# Designing a minibinder against a DUF6876 protein

The target is the DUF6876 domain-containing protein from Arsenicibacter rosenii.

Target sequence: MTPAEKADHLTKELRRFTGTVTWFRHILFPKYLYTEGVRFLAEEAEAYWLIEMIFAFQTKPVIRNAGYFQAWDLIVHDNKTATLTCENGNCDLVFTHHLTFTDFPLPKVKMFFIHDTLLLTSEY

Starting binder sequence: RRKVKLDGLSLEEWAERVSKKYPGYEDVDGILAAAEEMDPDDEESVDRYLRLLDELLKRARRR

All structures and outcomes here are computational predictions, and none has been confirmed by experiment.

## Helix 3 and the N-terminal loop of the binder

Q: Does the binder mutation L57D leave predicted binding unchanged?

A: No, predicted binding goes up, and this variant becomes the baseline. In helix 3, binder Leu57 lies against target Trp49, whereas the charged Asp57 only grazes target Thr100. Elsewhere, binder Leu50 and Leu53 leave target Met53, while binder Leu9, Lys21 and Ala35 meet target Tyr48, Trp49 and Leu28, respectively. The benefit may come from this redistributed packing, since the aspartate itself does little at the interface.

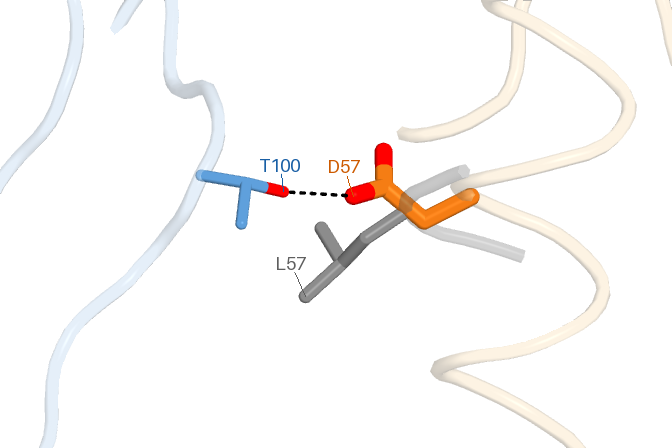
L57D near target Thr100, with the old binder laid onto the new pose, the old side chain in gray, the new one in orange and the target in blue. These views use one predicted model apiece and draw its polar contacts as dashes; the text follows the consensus of the predictions, so the two can differ.

Q: How does predicted affinity change with D7I/R17L/V46H?

A: Predicted affinity falls sharply, and the baseline stays. Binder Asp7 only brushes target Phe24 and Arg25, but binder Arg17, in helix 1, forms a salt bridge with target Glu43 and leans on Tyr48. Binder Val46 sits among target Phe29, Ala56 and Thr59. The variant cannot be placed reliably, so its contacts are unknown. Removing the salt bridge and putting a larger, polar ring in the valine's place are both plausible costs.

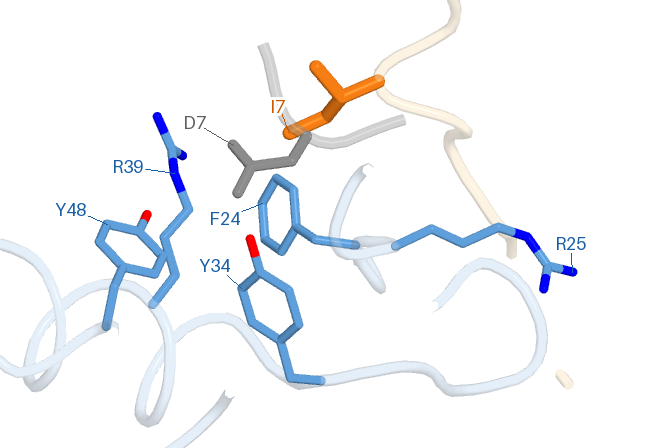
D7I with target Phe24, Arg25, Tyr34, Arg39 and Tyr48.

Q: Does R61Y leave the binder's predicted affinity intact?

A: No, predicted affinity drops, so Arg61 is kept. Near the end of helix 3, this binder arginine rests against target Thr100 and Phe101 and hydrogen-bonds to both the side chain and the backbone of that threonine. There is no trustworthy pose for the variant, but a rigid tyrosine probably cannot reproduce the bonds made by a long, flexible arginine.

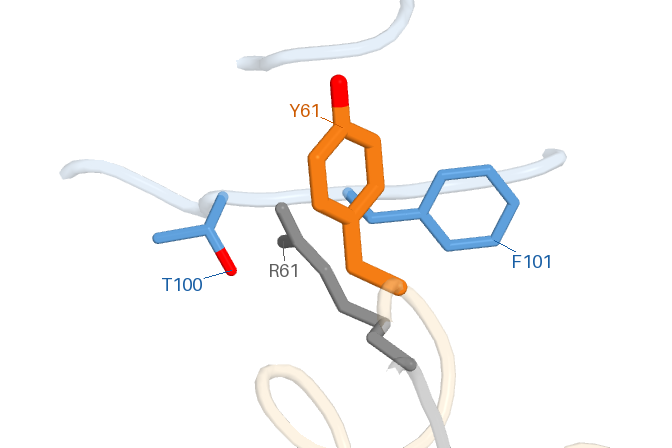
R61Y with target Thr100 and Phe101.

## Helix 1 and the surrounding interface

Q: Would K5E/W14R/D57F be expected to make this binder worse at binding the target or better?

A: Worse, by prediction, and the baseline holds. Binder Trp14 spreads across target His26, Ile27, Leu28, Tyr48 and Glu52, hydrogen-bonding to the last. Arg14 keeps only that glutamate, now through a salt bridge.

The other mutations add contacts. Binder Glu5 meets target Thr22 and Phe24 and makes backbone hydrogen bonds with Trp23 and Arg25, while binder Phe57 reaches target Trp49, Met53 and Leu99. Losing the broad indole ring may outweigh these gains, though this variant does not isolate it.

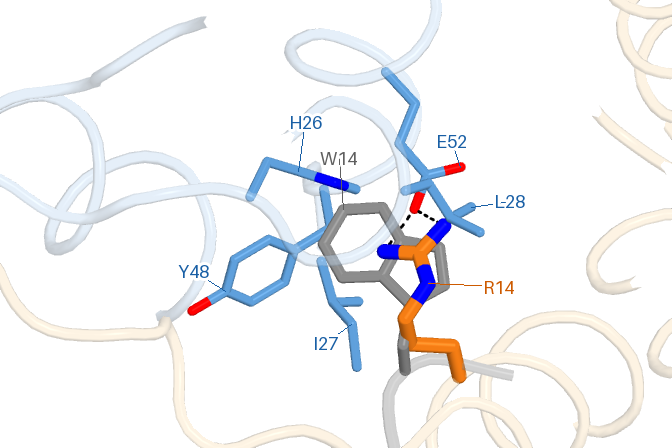
W14R with target His26, Ile27, Leu28, Tyr48 and Glu52.

Q: Which better describes the L11Y/R17Y/M38F variant: a stronger predicted binder than the baseline, or a weaker one?

A: A much weaker predicted binder, so it is set aside. In the baseline, binder Leu11 touches target Ile27, binder Arg17 engages target Glu43 and Tyr48, and binder Met38 covers target Leu28 and Phe29. The new complex is too uncertain to interpret. Stiff aromatic rings may fit this target loop less well than the aliphatic chains they replace, and tyrosine cannot preserve arginine's salt bridge.

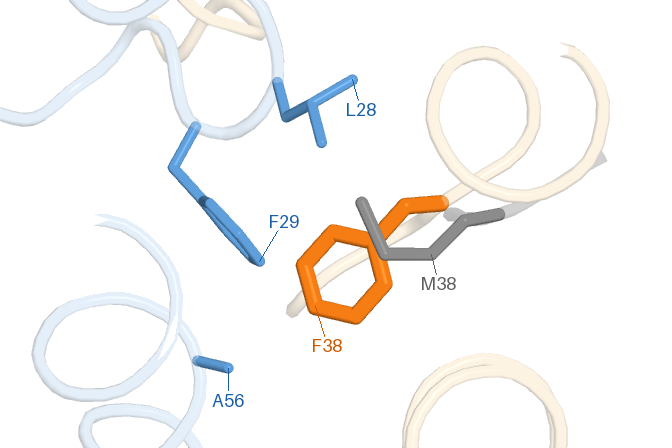
M38F with target Leu28, Phe29 and Ala56, the variant laid onto the earlier design's pose.

Q: Does K20L/L53E leave predicted binding unchanged?

A: No, predicted binding goes down, and neither mutation is kept. Binder Lys20 in helix 1 and Leu53 in helix 3 make only glancing contact with target Glu46 and Glu52, respectively. Without a dependable pose, charge offers a tentative explanation: the variant removes a positive charge near one target glutamate and adds a negative charge near the other.

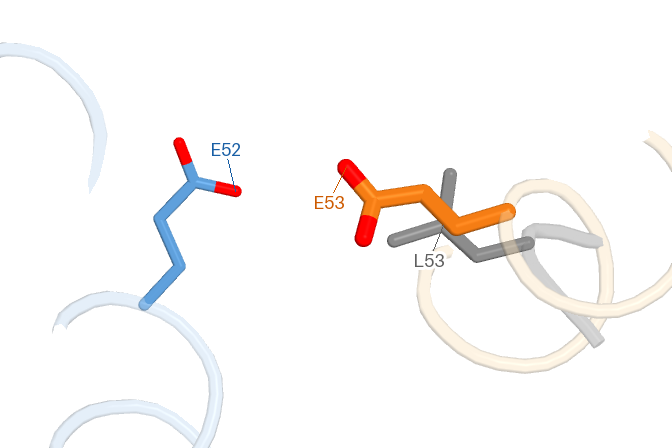
L53E with target Glu52.

## The binder's loops and helix 3

Q: What change in predicted affinity results from K3V/D47Y/R61Y?

A: Predicted affinity falls steeply, leaving the baseline in place. Binder Lys3 skims target Val21 and Trp23, binder Asp47 forms a salt bridge with target Lys60, and binder Arg61 hydrogen-bonds to target Thr100. The variant's placement is unresolved. R61Y is already unfavorable alone, and losing the charge pair with target Lys60 may add to the cost.

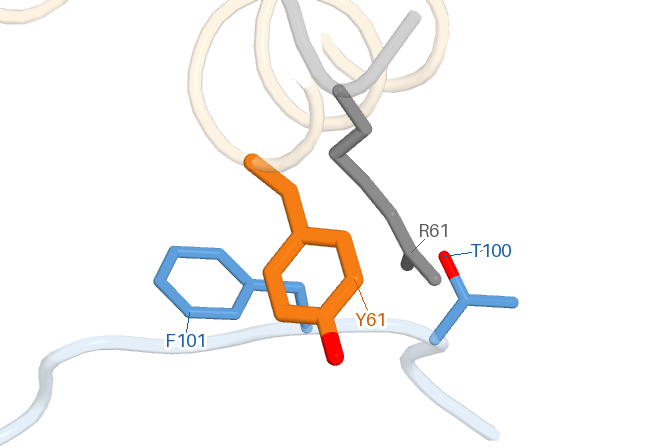
R61Y shown beside target Thr100 and Phe101.

Q: Is predicted affinity left intact by P40D?

A: No, predicted affinity drops, and the proline stays. Binder Pro40, in the loop before helix 3, rests on target Phe29. No reliable contacts are available for Asp40. Proline both restrains a loop and offers a nonpolar surface to an aromatic ring, so aspartate could be a poorer fit on either count.

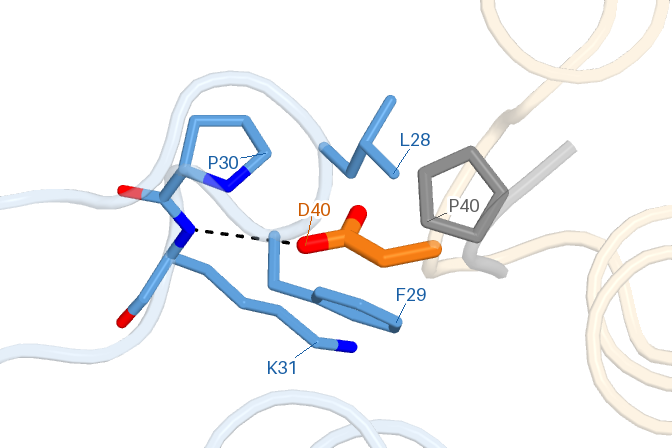
P40D with target Leu28, Phe29, Pro30 and Lys31.

Q: Hypothetically, would K3I make predicted binding worse or better?

A: Predicted binding is worse, so Lys3 remains. This residue in the binder's N-terminal loop only lightly touches target Val21 and Trp23, and the isoleucine variant yields no convincing pose. The contacts do not explain the loss, but it shows that hydrophobic neighbors do not guarantee a gain from a hydrophobic mutation.

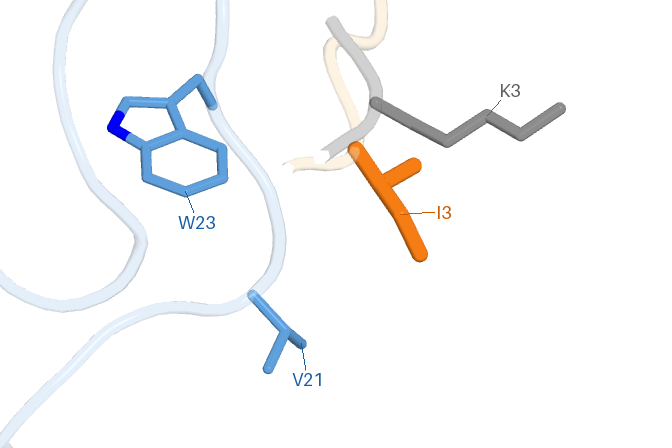
K3I with target Val21 and Trp23.

Q: Is the K5P/K21R/D57F variant predicted to be a stronger binder than the baseline, or a weaker one?

A: A stronger predicted binder, and all three mutations enter the baseline. Where binder Lys5 just grazes target Trp23 and Arg25, Pro5 settles against target Trp23 and Leu33. Binder Arg21 preserves the lysine's contact with target Trp49, and binder Phe57 has no lasting partner. Binder Tyr22 and Pro23 now reach target Phe101, although binder Arg61 loses a hydrogen bond to target Thr100. Proline's ring plausibly suits its nonpolar patch, but the credit belongs to the combination.

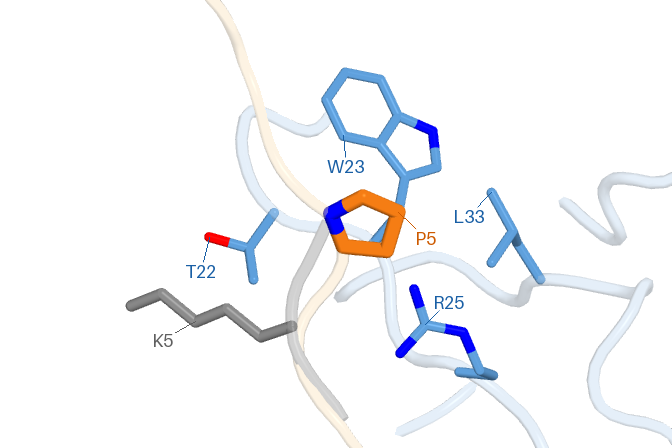
K5P with target Thr22, Trp23, Arg25 and Leu33.

Q: Is predicted binding unchanged by D41E/Y49T/R61D?

A: No, predicted binding goes down greatly, and the variant is discarded. Binder Asp41 forms a salt bridge with target Lys31, and binder Tyr49 lies against target Leu28 and Glu52, hydrogen-bonding to the latter. Neither replacement keeps a steady contact. The binder shifts, and its Tyr22 and Pro23 leave target Phe101, although binder Asp61 hydrogen-bonds to target Thr100 and the Phe101 backbone. One likely contributor is that threonine is too short to do the tyrosine's job.

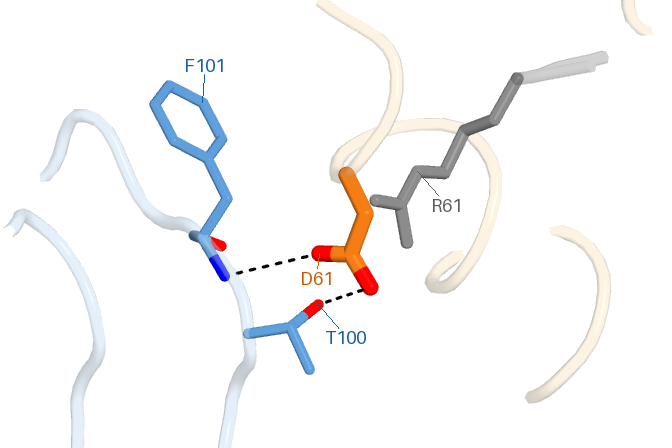
R61D with target Thr100 and Phe101, the old binder laid onto the new pose.

Q: What happens to predicted affinity with D41E/L53Y?

A: Predicted affinity falls, and the baseline stands. Locally, both mutations look reasonable: binder Glu41 keeps the salt bridge with target Lys31, and binder Tyr53 turns leucine's faint contact with target Glu52 into a hydrogen bond while also meeting target Trp49. However, binder Lys20 leaves target Glu46, and binder Tyr22 and Pro23 again leave target Phe101. The local gains may come at the expense of packing elsewhere.

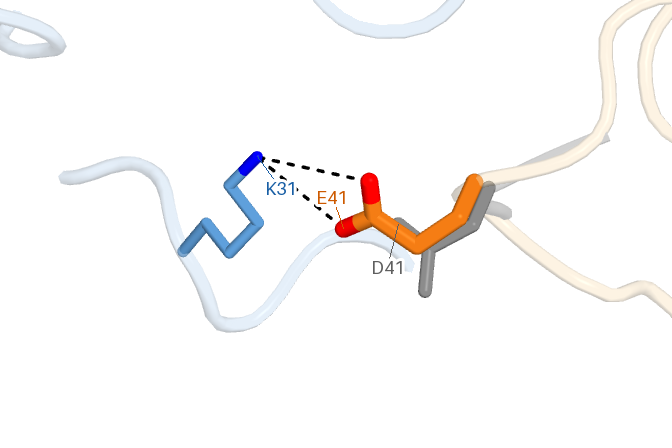
D41E with target Lys31.

## The N-terminal loop and the binder's outer surface

Q: Does R1Q/D7N/K58E leave predicted affinity where it is?

A: No, predicted affinity actually increases, making this the new baseline. Binder Asp7 has by now formed a salt bridge with target Arg25, which Asn7 exchanges for a hydrogen bond. Binder positions 1 and 58 have no stable target contact before or after the change. These contacts do not account for the improvement.

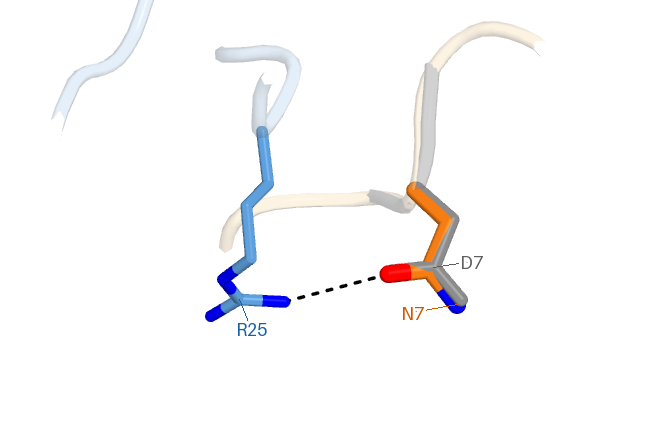
D7N with target Arg25.

Q: Would E37S be expected to make binding worse or better?

A: Neither: predicted binding is about the same, and the baseline keeps Glu37. This position in binder helix 2 makes no sustained contact with the target as either glutamate or serine, which fits the neutral result. Binder Val18 loses touch with target Tyr48 at no evident cost.

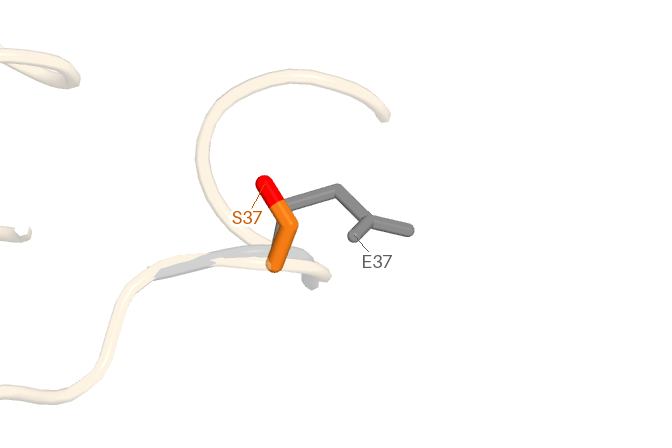
E37S, with no target residue close enough to be drawn.

Q: Which better describes L6P/E12R: a stronger predicted binder than the baseline, or a weaker one?

A: A stronger one in the prediction, and both mutations are carried forward. Binder Pro6 retains leucine's packing against target Thr22 and Phe24 but loses its backbone hydrogen bonds to Trp23 and Arg25, in part as expected for a residue with no amide hydrogen. Binder position 12 has no steady target contact either way.

Binder Trp14 trades target Ile27 and Leu28 for Tyr34 and Tyr48, and binder Leu11 picks up target Leu28. A stiffer loop and this repacking may repay the lost bonds, though an effect of the charge reversal cannot be excluded.

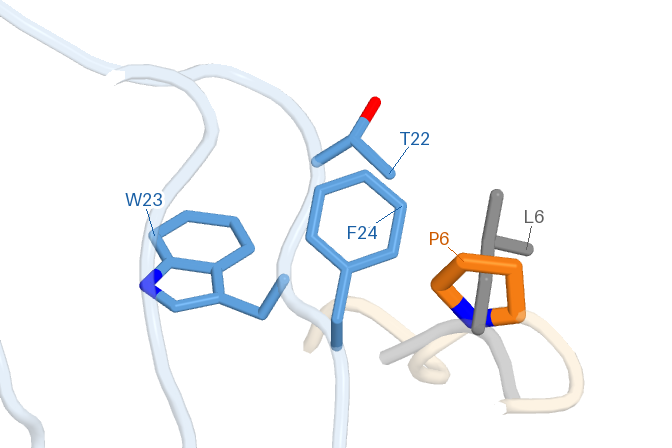
L6P with target Thr22, Trp23 and Phe24.

## The contact faces of helices 1 and 3

Q: Does D41E/V46A/L50V leave modelled binding unchanged?

A: No, modelled binding goes down sharply, and the baseline is retained. Binder Ala46 still touches target Ala56 and Thr59, but with less bulk than valine. Binder Val50 keeps leucine's contact with target Phe57 and loses the one with Ala56. The pose shifts, and binder Glu41 forms a salt bridge with target Lys31, which the baseline's aspartate now only brushes. Shrinking two neighboring hydrophobic side chains probably loosens the fit between the helices.

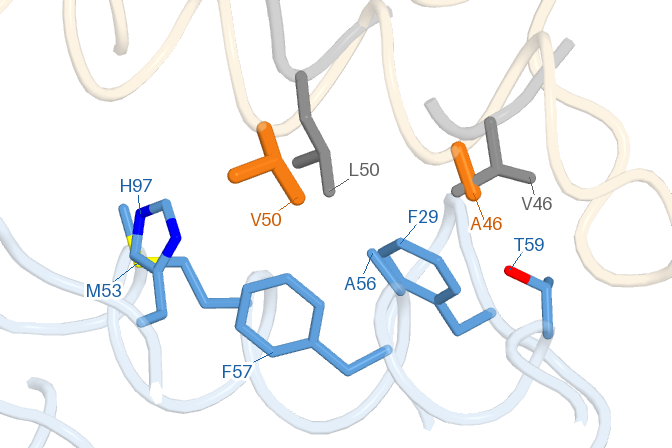
V46A/L50V with target Phe29, Met53, Ala56, Phe57, Thr59 and His97.

Q: How does predicted affinity respond to S10T/W14F?

A: Predicted affinity falls, so neither mutation is adopted. Binder position 10 only skims target Ile27 as either serine or threonine. Binder Trp14 contacts target His26, Tyr34, Tyr48 and Ile51; the phenylalanine gives up Tyr34 and Ile51 and gains Ile27. Binder Leu9 also leaves target Tyr48. Together with the variant containing W14R, this suggests that the site prefers a large aromatic ring, although neither mutation is tested alone.

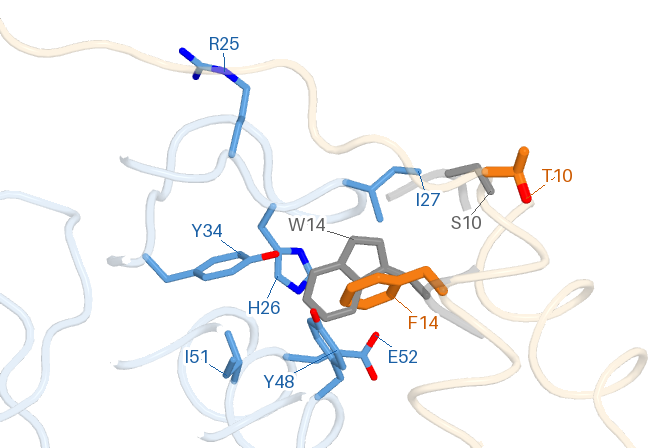
S10T/W14F with target Arg25, His26, Ile27, Tyr34, Tyr48, Ile51 and Glu52.

Q: Does K20A/D47N/Y49E leave the binder's predicted affinity intact?

A: No, predicted affinity drops by a wide margin, and the baseline stays. Binder Ala20 loses lysine's contact with target Glu46, and neutral binder Asn47 reduces the salt bridge with target Lys60 to a faint touch. Binder Glu49 places a negative charge beside target Glu52, where tyrosine supplies a hydrogen bond. Each mutation appears to worsen the charge match, and their shares cannot be separated.

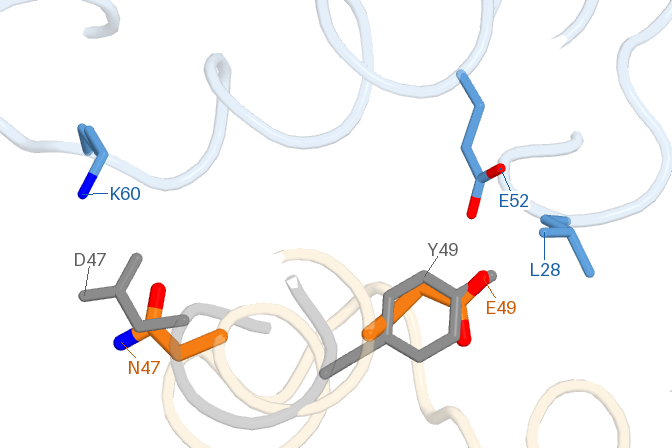
D47N/Y49E with target Leu28, Glu52 and Lys60.

## The whole interface

The best design is the baseline reached with L6P/E12R. It carries R1Q/K5P/L6P/D7N/E12R/K21R/L57F/K58E relative to the start and is predicted to bind far better, with a confidently modelled interface.

Final binder sequence: QRKVPPNGLSLREWAERVSKRYPGYEDVDGILAAAEEMDPDDEESVDRYLRLLDELFERARRR

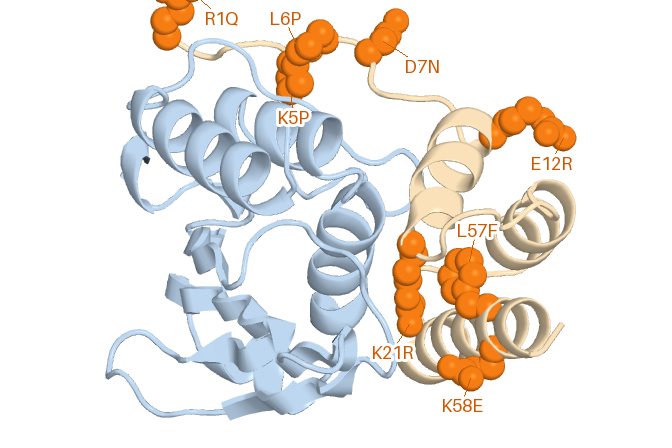
The whole final complex, with the target in pale blue, the binder in pale orange and the side chains that differ from the start as orange spheres.

In the binder's loops, the predictions favor nonpolar side chains against the target's aromatic rings. Binder Pro5 and Pro6 cover the patch around target Trp23 and Phe24, binder Tyr22 and Pro23 meet target Phe101, and binder Met38 and Pro40 cover target Leu28 and Phe29.

In helix 1, they favor a large aromatic at position 14, where tryptophan spans target His26, Tyr34, Tyr48 and Ile51. Around it, binder Leu11 lies against target Ile27 and Leu28, while the long, basic binder residues Arg17, Lys20 and Arg21 meet target Tyr48, Glu46 and Trp49, respectively.

In helix 3, they favor binder Tyr49 as a hydrogen-bond partner for target Glu52, an acidic binder Asp47 opposite target Lys60, and the hydrophobic bulk of binder Val46 and Leu50 around target Ala56.

The predictions argue against acidic side chains beside target Glu52, smaller residues at binder positions 14, 46, 49 and 50, and bulky replacements for charged residues that have a partner. These lessons are inferred from combined mutations; only K3I, P40D and R61Y are individually predicted to weaken binding.